User: The target is a 2Fe-2S iron-sulfur cluster-binding protein from Hyphomicrobiales.

Target sequence: MTTITFIQPDGAAREVVAKPGESGMQAATRAGVEGIIGECGGSCMCATCHVEVAPQDIGRLPPRDDIEQEMLESILTDVPEGSRLCCQIKLVPELDGLVLHVVEIAG

Starting nanobody, numbered sequentially: EVQLVESGGGVVQPGGSLRLSCVASRIDLHKHATAWYRQTPGNQRDWLATIGKKGHTGYADSVKGRFTVSRDNAKNTVYLQMNSLRPEDTALYYCRDALYGYWGQGTLVTVSS

This is the structural model for those sequences.
């Protein structure tokens, strides 16, 4: 069982139990997490699933691939180490307790 | 201020082609991701395609293989080439800047006999 905590932009925490094979975006949208829209359905090209990973959890994730890095660089002037598109985070049991801070979308 | 202006819409028969343009002022599109959306009356905007600052592109399944997004940095313009158009592609088409969230006013595409 993998439980993820989304910290919404107002600071409110939302705990979501992941279904097998879900991405962070899929779990957030299924649970109604505020601020995660997922307009592109997880293709990494709309950036509506932008999160900052809690500092203690950054090392638990695989590195960004080139497409994710390009999108983050296309939507941020600086890209913090913890910035991720949560559609690119596969929720496996090893990630139980992961904390993701939802970033409000510009505009 | 910042403006995105779409153009190139019109009436076309099924199977036809159109090329839409999104011209930006006061921002450089080559430094941002630019996306195309469309909207039919009574529905939310649907994402269609994005081009990132380094030129990587992605497409919604509904348009993959028929639509191509591209950018001309010298003209500060992003294009949407639309081929094999269908009546269900009839919509108001918007471009959007992903860094700051600006929208254009839209250009109408009607696919009808």
């Amino acid at each position: 069982m993998t439980t993820i905590t989304f910290i919404q932009p107002d600071g409110a925490a939302r705990e979501v139990v992941a279904k097998p094979g879900e991405s962070g975006m899929q779990a957030a949208t299924r649970a109604g997490v505020e601020g995660i829209i997922g307009e592109c359905g997880g293709s990494c090209m709309c950036a509506t699933c932008h999160v900052e990973v809690a500092p203690q959890d950054i090392g638990r994730l695989p590195p960004r691939d080139d497409i994710e890095q390009e999108m983050l660089e296309s939507i941020l002037t600086d890209v913090p180490e913890g910035s991720r598109l949560c559609c690119q985070i596969k929720l496996v049991p090893e990630l139980d307790g992961l904390v993701l801070h939802v970033v409000e979308i510009a505009g | 201020e910042v403006q995105l202006v779409e153009s190139g819409g019109g009436v076309v028969q099924p199977g036809g082609s159109l090329r839409l343009s999104c011209v930006a002022s006061r921002i450089d599109l080559h430094k941002h991701a630019t996306a195309w959306y469309r909207q039919t009356p009574g529905n939310q905007r649907d994402w269609l395609a994005t081009i990132g600052k380094k030129g990587h592109t992605g497409y919604a399944d509904s348009v993959k293989g028929r639509f191509t997004v591209s950018r001309d940095n010298a003209k500060n313009t992003v294009y949407l080439q639309m081929n094999s158009l269908r009546p269900e592609d009839t919509a108001l088409y918007y471009c959007r800047d992903a860094l700051y969230g600006y929208w254009g006013q839209g250009t109408l595409v009607t696919v009808s006999s």

Reply: All structures and binding effects here are computed estimates that only experiments could confirm.

User: The first design changes the binder's Thr50 to Phe and Lys53 to His, in CDR2. Thr50 hydrogen-bonds to the target's Met45 backbone and packs against Met45 and Met71; Lys53 contacts Glu70, Glu73 and Ser74. How is binding affected?

Reply: Negatively, the predictions say. No reliable pose emerges. Phenylalanine lacks threonine's hydroxyl, and histidine has less positive charge to offer the nearby glutamates, so either could be responsible.

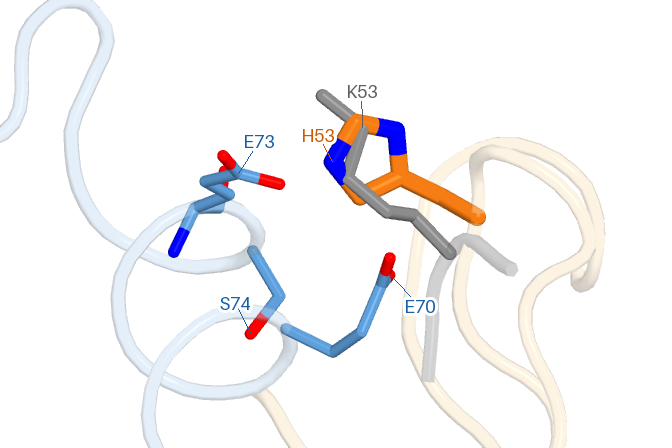
Lys53 to His near the target's Glu70, Glu73 and Ser74, with the old side chain gray, the new one orange and target residues blue. Throughout, dashed lines are the polar contacts of just the one model drawn; some don't hold up in repeat predictions, and the text doesn't count them.

User: The binder's Lys54 lies against the target's Glu70 and forms a salt bridge with Glu73. Does Lys54 to Asp make a weaker or stronger partner?

Reply: Weaker, as modelled, with an uncertain placement. Aspartate probably replaces attraction to this acidic helix with repulsion.

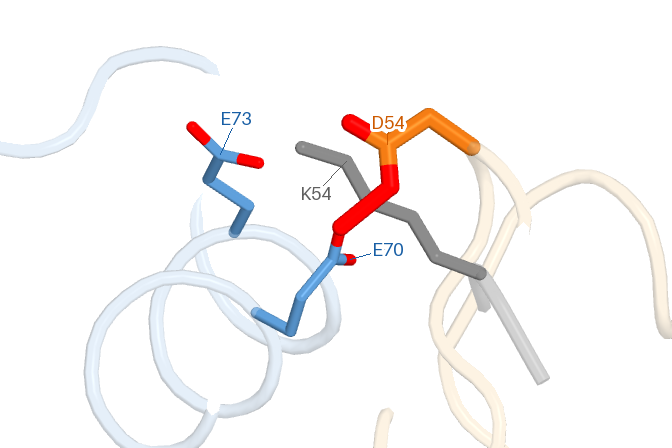
Lys54 to Asp beside the target's Glu70 and Glu73.

User: Gly58 in CDR2 only grazes the target's Met45. Is Gly58 to Ala tolerated without loss of affinity?

Reply: No, predicted affinity falls, and the pose is unresolved. So faint a contact doesn't explain why. The starting design remains the incumbent.

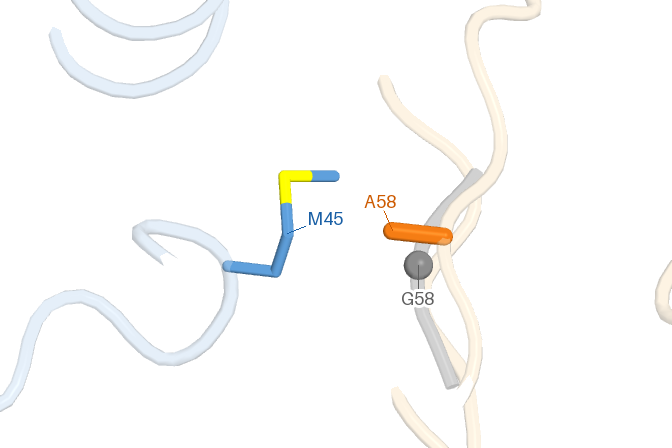
Gly58 to Ala near the target's Met45.

User: Leu99 in CDR3 rests on the target's Ile75 and Leu76. Does Leu99 to Ala give a better binder than the incumbent?

Reply: Yes, it is predicted to be better, and it becomes the incumbent. Alanine keeps the Ile75 contact and gives up Leu76. Perhaps a smaller side chain lets the loop settle more easily.

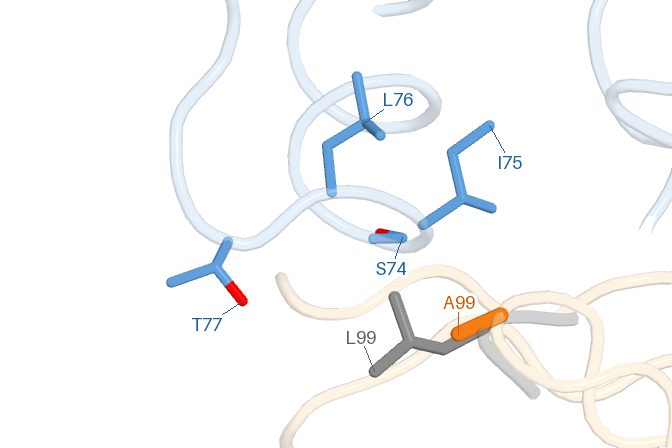
Leu99 to Ala by the target's Ser74, Ile75, Leu76 and Thr77.

User: The binder's Ala33 packs against the target's Met71 and shares a backbone hydrogen bond with Ser74, while Gly55 bonds to Glu70 through its backbone. Is Ala33 to Ser with Gly55 to Lys a gain or a loss?

Reply: A large predicted loss, with no trustworthy pose. Serine may be too polar for Met71, or the turn may need glycine's flexibility.

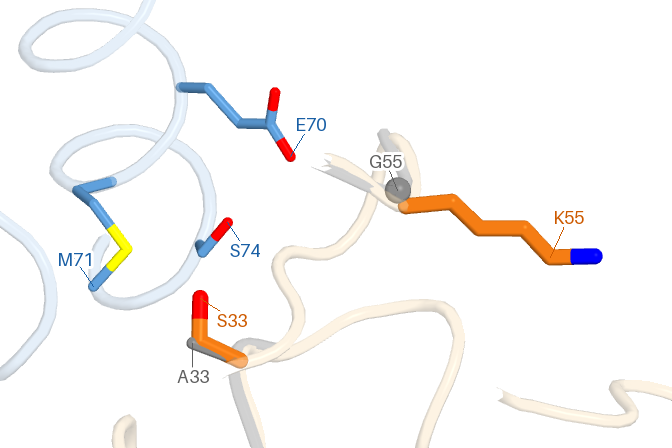
Ala33 to Ser and Gly55 to Lys, laid onto the earlier pose, with the target's Glu70, Met71 and Ser74.

User: Gly101 in CDR3 brushes the target's Ala106 and Gly107. How does Gly101 to Ser affect binding?

Reply: Negatively, by prediction. The binder's position becomes uncertain, and the contacts offer no clear cause.

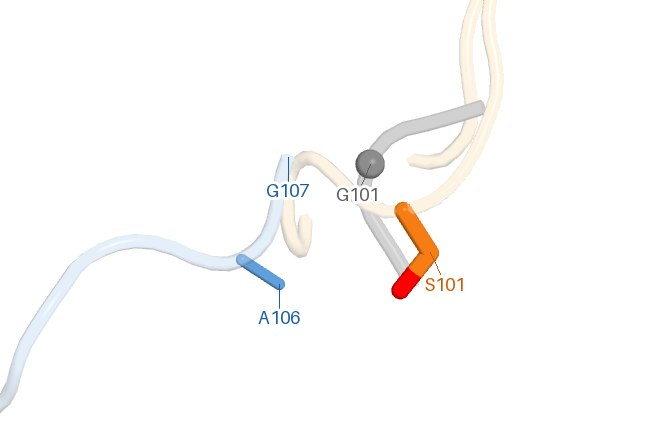
Gly101 to Ser, laid onto the earlier pose, near the target's Ala106 and Gly107.

User: The binder's Asp28 has no consistent target contact, and Ala99 sits against the target's Ile75. Do Asp28 to Glu and Ala99 to Leu make a weaker or stronger partner?

Reply: Weaker, the predictions suggest, without a dependable pose. That fits the earlier preference for alanine at 99, though Glu28 may contribute. Ala99 stays.

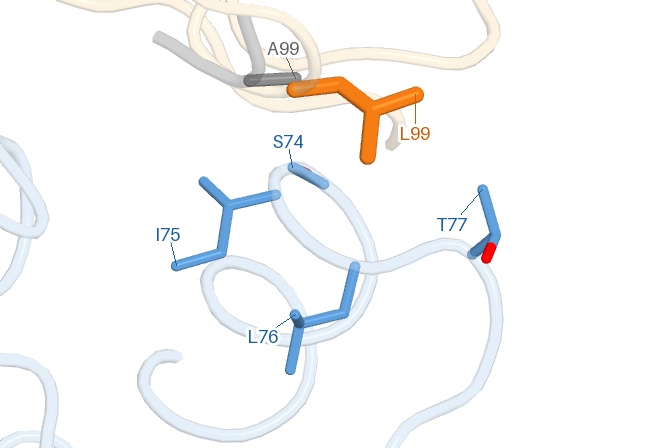
Ala99 to Leu by the target's Ser74, Ile75, Leu76 and Thr77.

User: Gly52 in CDR2 makes only glancing contact with the target's Glu70 and Ser74. Is Gly52 to His tolerated?

Reply: Yes, and predicted affinity even improves, making this the incumbent. His52 hydrogen-bonds to the target's Cys44 backbone and packs against Met45, Ile67, Glu70 and Met71. The binder's Thr50 loses Met71, and Lys54 and Gly55 lose their backbone bonds to Glu70. Filling the space between the target's loop and helix apparently outweighs those losses.

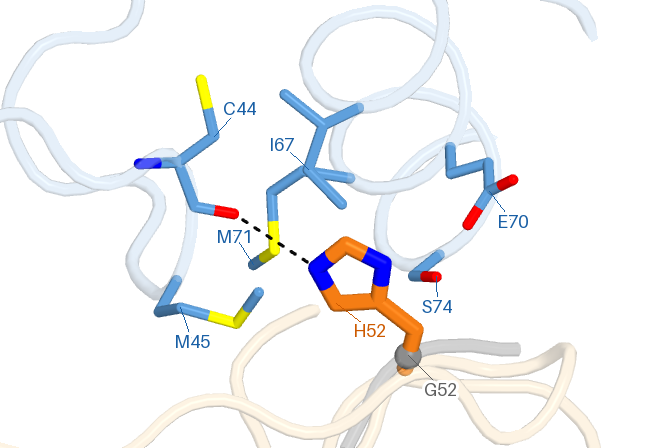
Gly52 to His among the target's Cys44, Met45, Ile67, Glu70, Met71 and Ser74.

User: The binder's His32 skims the target's Ser74, while His56 packs against Ile67 and hydrogen-bonds to Glu70. Do His32 to Tyr and His56 to Arg beat the incumbent?

Reply: Yes, as computed, and both carry forward. Arg56 forms a salt bridge with Glu70 and lies against Met45 and Ile67, while the binder's His52 lets go of Ile67. Tyr32 still only skims Ser74. The contacts point toward arginine, but this design doesn't separate the two.

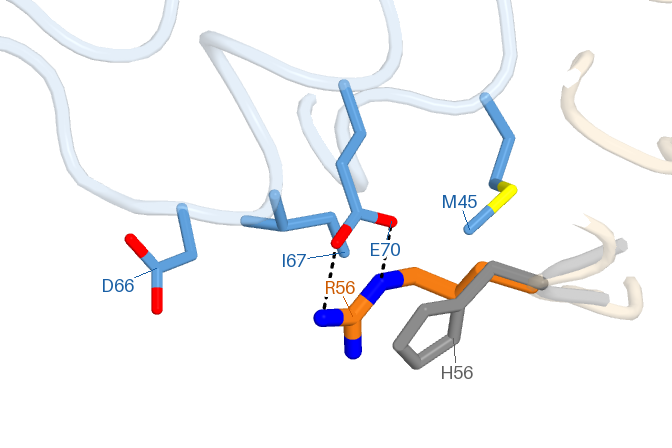
His56 to Arg with the target's Met45, Asp66, Ile67 and Glu70.

User: The binder's Thr50 still packs against the target's Met45 and bonds to its backbone; Ala98 lightly touches Ala47, Met71 and Ile75. Is Thr50 to Met with Ala98 to Val a gain or a loss?

Reply: A large loss in predicted binding. The pose shifts, putting Met50 against the target's Cys46 and Val98 against Ile75. The binder's Tyr32 reaches Thr77 and Ala33 trades Met71 for Ser74, while Tyr37 loses Glu39. Losing threonine's hydrogen bond may unseat the binder, though valine could share the blame.

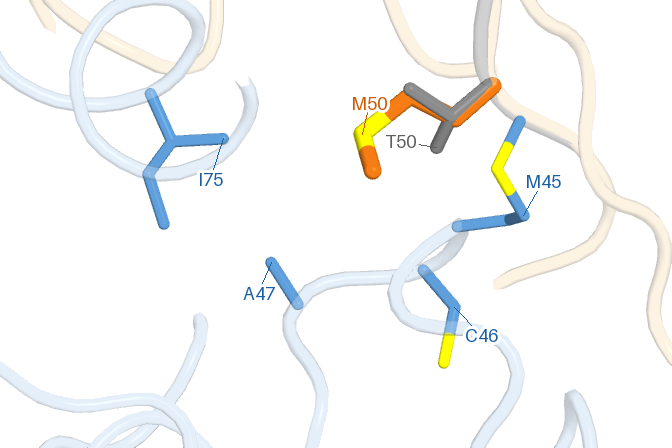
Thr50 to Met, with the old binder laid onto the new pose, by the target's Met45, Cys46, Ala47 and Ile75.

User: The binder's His52 bonds to the target's Cys44 backbone and contacts Met45, Glu70 and Met71. How does His52 to Ile affect binding?

Reply: Negatively, in the predictions. Ile52 keeps only Glu70, which the binder's Lys54 now also leans on. Isoleucine's side chain cannot hydrogen-bond, so histidine's polar ring probably matters beyond simple bulk.

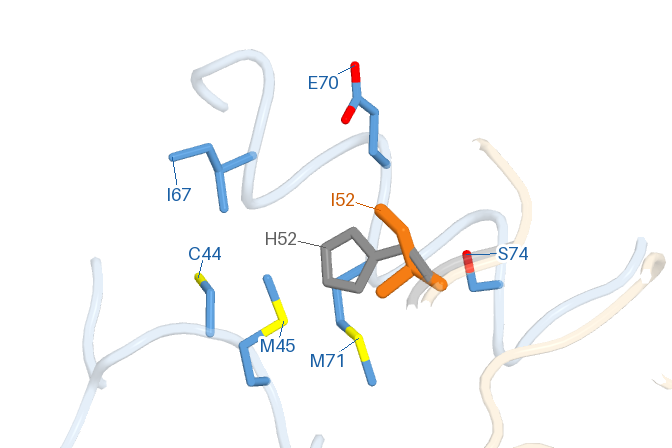
His52 to Ile among the target's Cys44, Met45, Ile67, Glu70, Met71 and Ser74.

User: With the binder's Thr50 holding the target's Met45 and Lys54 paired with Glu73, do Thr50 to Tyr and Lys54 to Asn make a weaker or stronger partner?

Reply: Much weaker, as modelled, and no convincing pose results. Tyrosine may be too bulky, and neutral asparagine cannot form the salt bridge. Their shares are unknown.

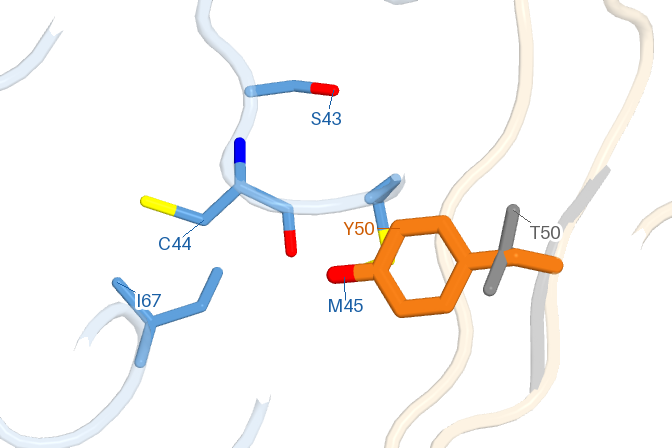
Thr50 to Tyr, laid onto the earlier pose, near the target's Ser43, Cys44, Met45 and Ile67.

User: The binder's Arg56 contacts the target's Met45 and Ile67 and pairs with Glu70; Gly101 grazes Gly107. Are Arg56 to Phe and Gly101 to Ser tolerated together?

Reply: No, predicted affinity drops sharply. Phe56 merely rests on Glu70, as does the binder's Lys54. Ser101 bonds to the target's Ala106 backbone, but the binder's Tyr100 loses its backbone bond to Gly107. The missing salt bridge is a plausible cause, although Ser101 was also unfavorable alone.

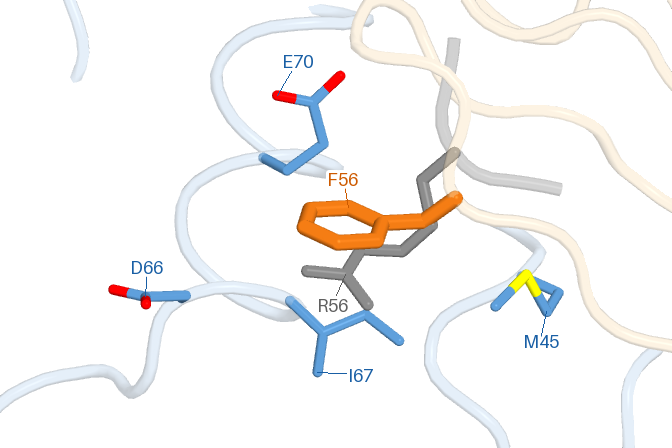
Arg56 to Phe with the target's Met45, Asp66, Ile67 and Glu70.

User: Does Arg56 to Ala alone, at that same site by the target's Met45, Ile67 and Glu70, give a better binder than the incumbent?

Reply: No, a far poorer one is predicted. Ala56 hardly reaches Ile67 or Glu70. The binder's His52 regains Ile67, while Tyr100 again loses its bond to Gly107. This isolates arginine's importance, which likely combines charge with a long stem for packing.

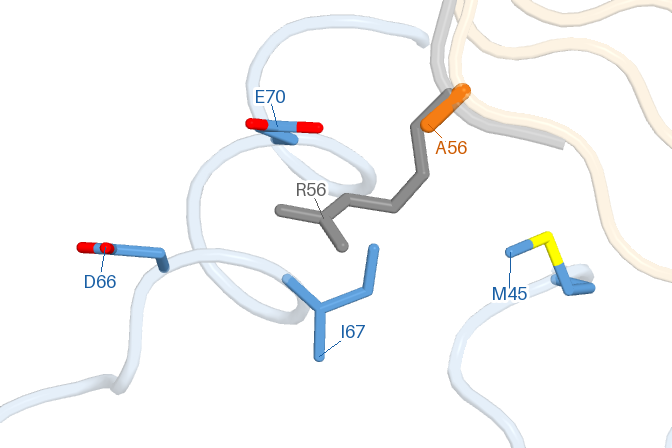
Arg56 to Ala with the target's Met45, Asp66, Ile67 and Glu70.

User: Tyr100 in CDR3 shares a backbone hydrogen bond with the target's Gly107. Is Tyr100 to His a gain or a loss?

Reply: A predicted gain, so it becomes the incumbent. His100 lacks that bond and only brushes Ile105, Ala106 and Gly107, which leaves the improvement unexplained.

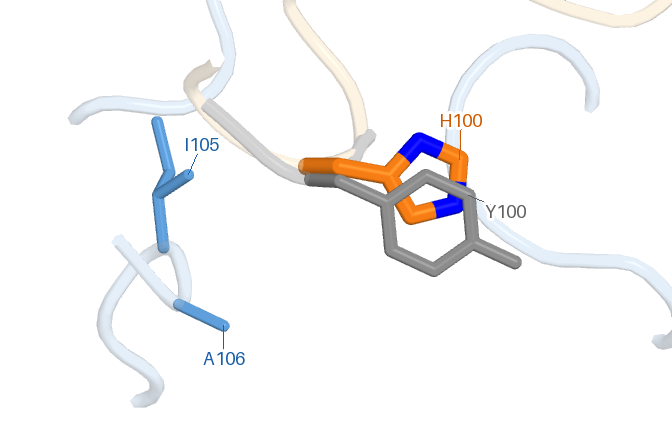
Tyr100 to His near the target's Ile105 and Ala106.

User: The binder's Arg96 now forms a salt bridge with the target's Glu39, and Ala98 lies loosely by Ala47, Met71, Ile75 and Ile105. How do Arg96 to Lys and Ala98 to Leu affect binding?

Reply: Very positively, by prediction, and both are kept. Lys96 bonds to the target's Ala106 backbone instead of pairing with Glu39, Leu98 packs against Met71, and the binder's Trp103 gains a bond to the Gly107 backbone. Leucine may fill a hydrophobic gap while lysine secures the target's tail, but neither is tested alone.

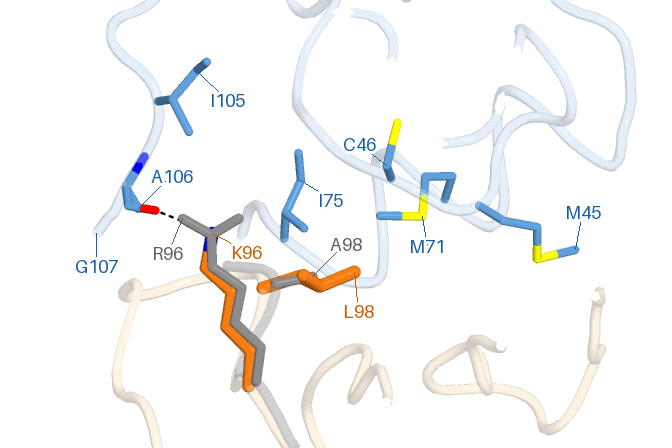
Ala98 to Leu and Arg96 to Lys with the target's Met45, Cys46, Met71, Ile75, Ile105, Ala106 and Gly107.

User: Which design is best overall?

Reply: This last one, with a confidently modelled interface and far better predicted binding than the start. It carries His32 to Tyr, Gly52 to His, His56 to Arg, Arg96 to Lys, Ala98 to Leu, Leu99 to Ala and Tyr100 to His.

Final sequence: EVQLVESGGGVVQPGGSLRLSCVASRIDLHKYATAWYRQTPGNQRDWLATIHKKGRTGYADSVKGRFTVSRDNAKNTVYLQMNSLRPEDTALYYCKDLAHGYWGQGTLVTVSS

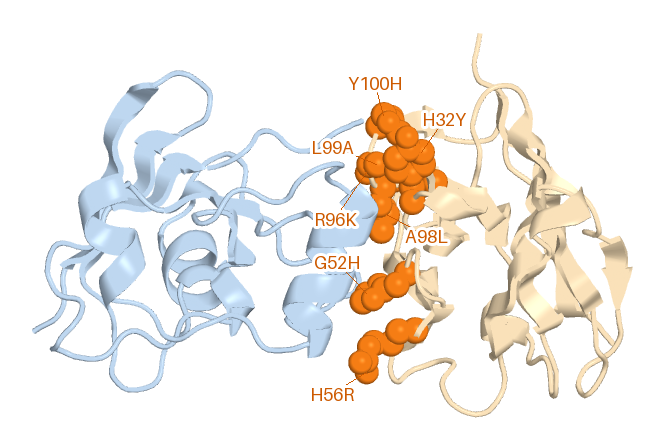
The final complex, target pale blue and binder pale orange, with side chains that differ from the start as orange spheres.

User: What does this target want from a binder?

Reply: The predictions favor positive charge facing its acidic helix, with the binder's Arg56 at Glu70 and Lys54 at Glu73, while Lys53 holds Ser74. They favor hydrogen-bonding side chains against the target's loop backbone: His52 for Cys44 and a compact Thr50 for Met45. The framework's Tyr37 bonds to Glu39, and Trp47 covers Glu39, Cys40 and Met45.

The target's Met71 and Ile75 appear to suit nonpolar partners, with the binder's Ala33 and Leu98 on the former and a small Ala99 on the latter. Lys96 and Trp103 bond to the backbone of the target's tail, and histidine is preferred to tyrosine at binder position 100.

The predictions discourage an acid at binder position 54, stripping the charge from 56, isoleucine at 52, leucine at 99, alanine at 58 and serine at 101. Larger residues at 50 also fare poorly, though only ever tried alongside another substitution.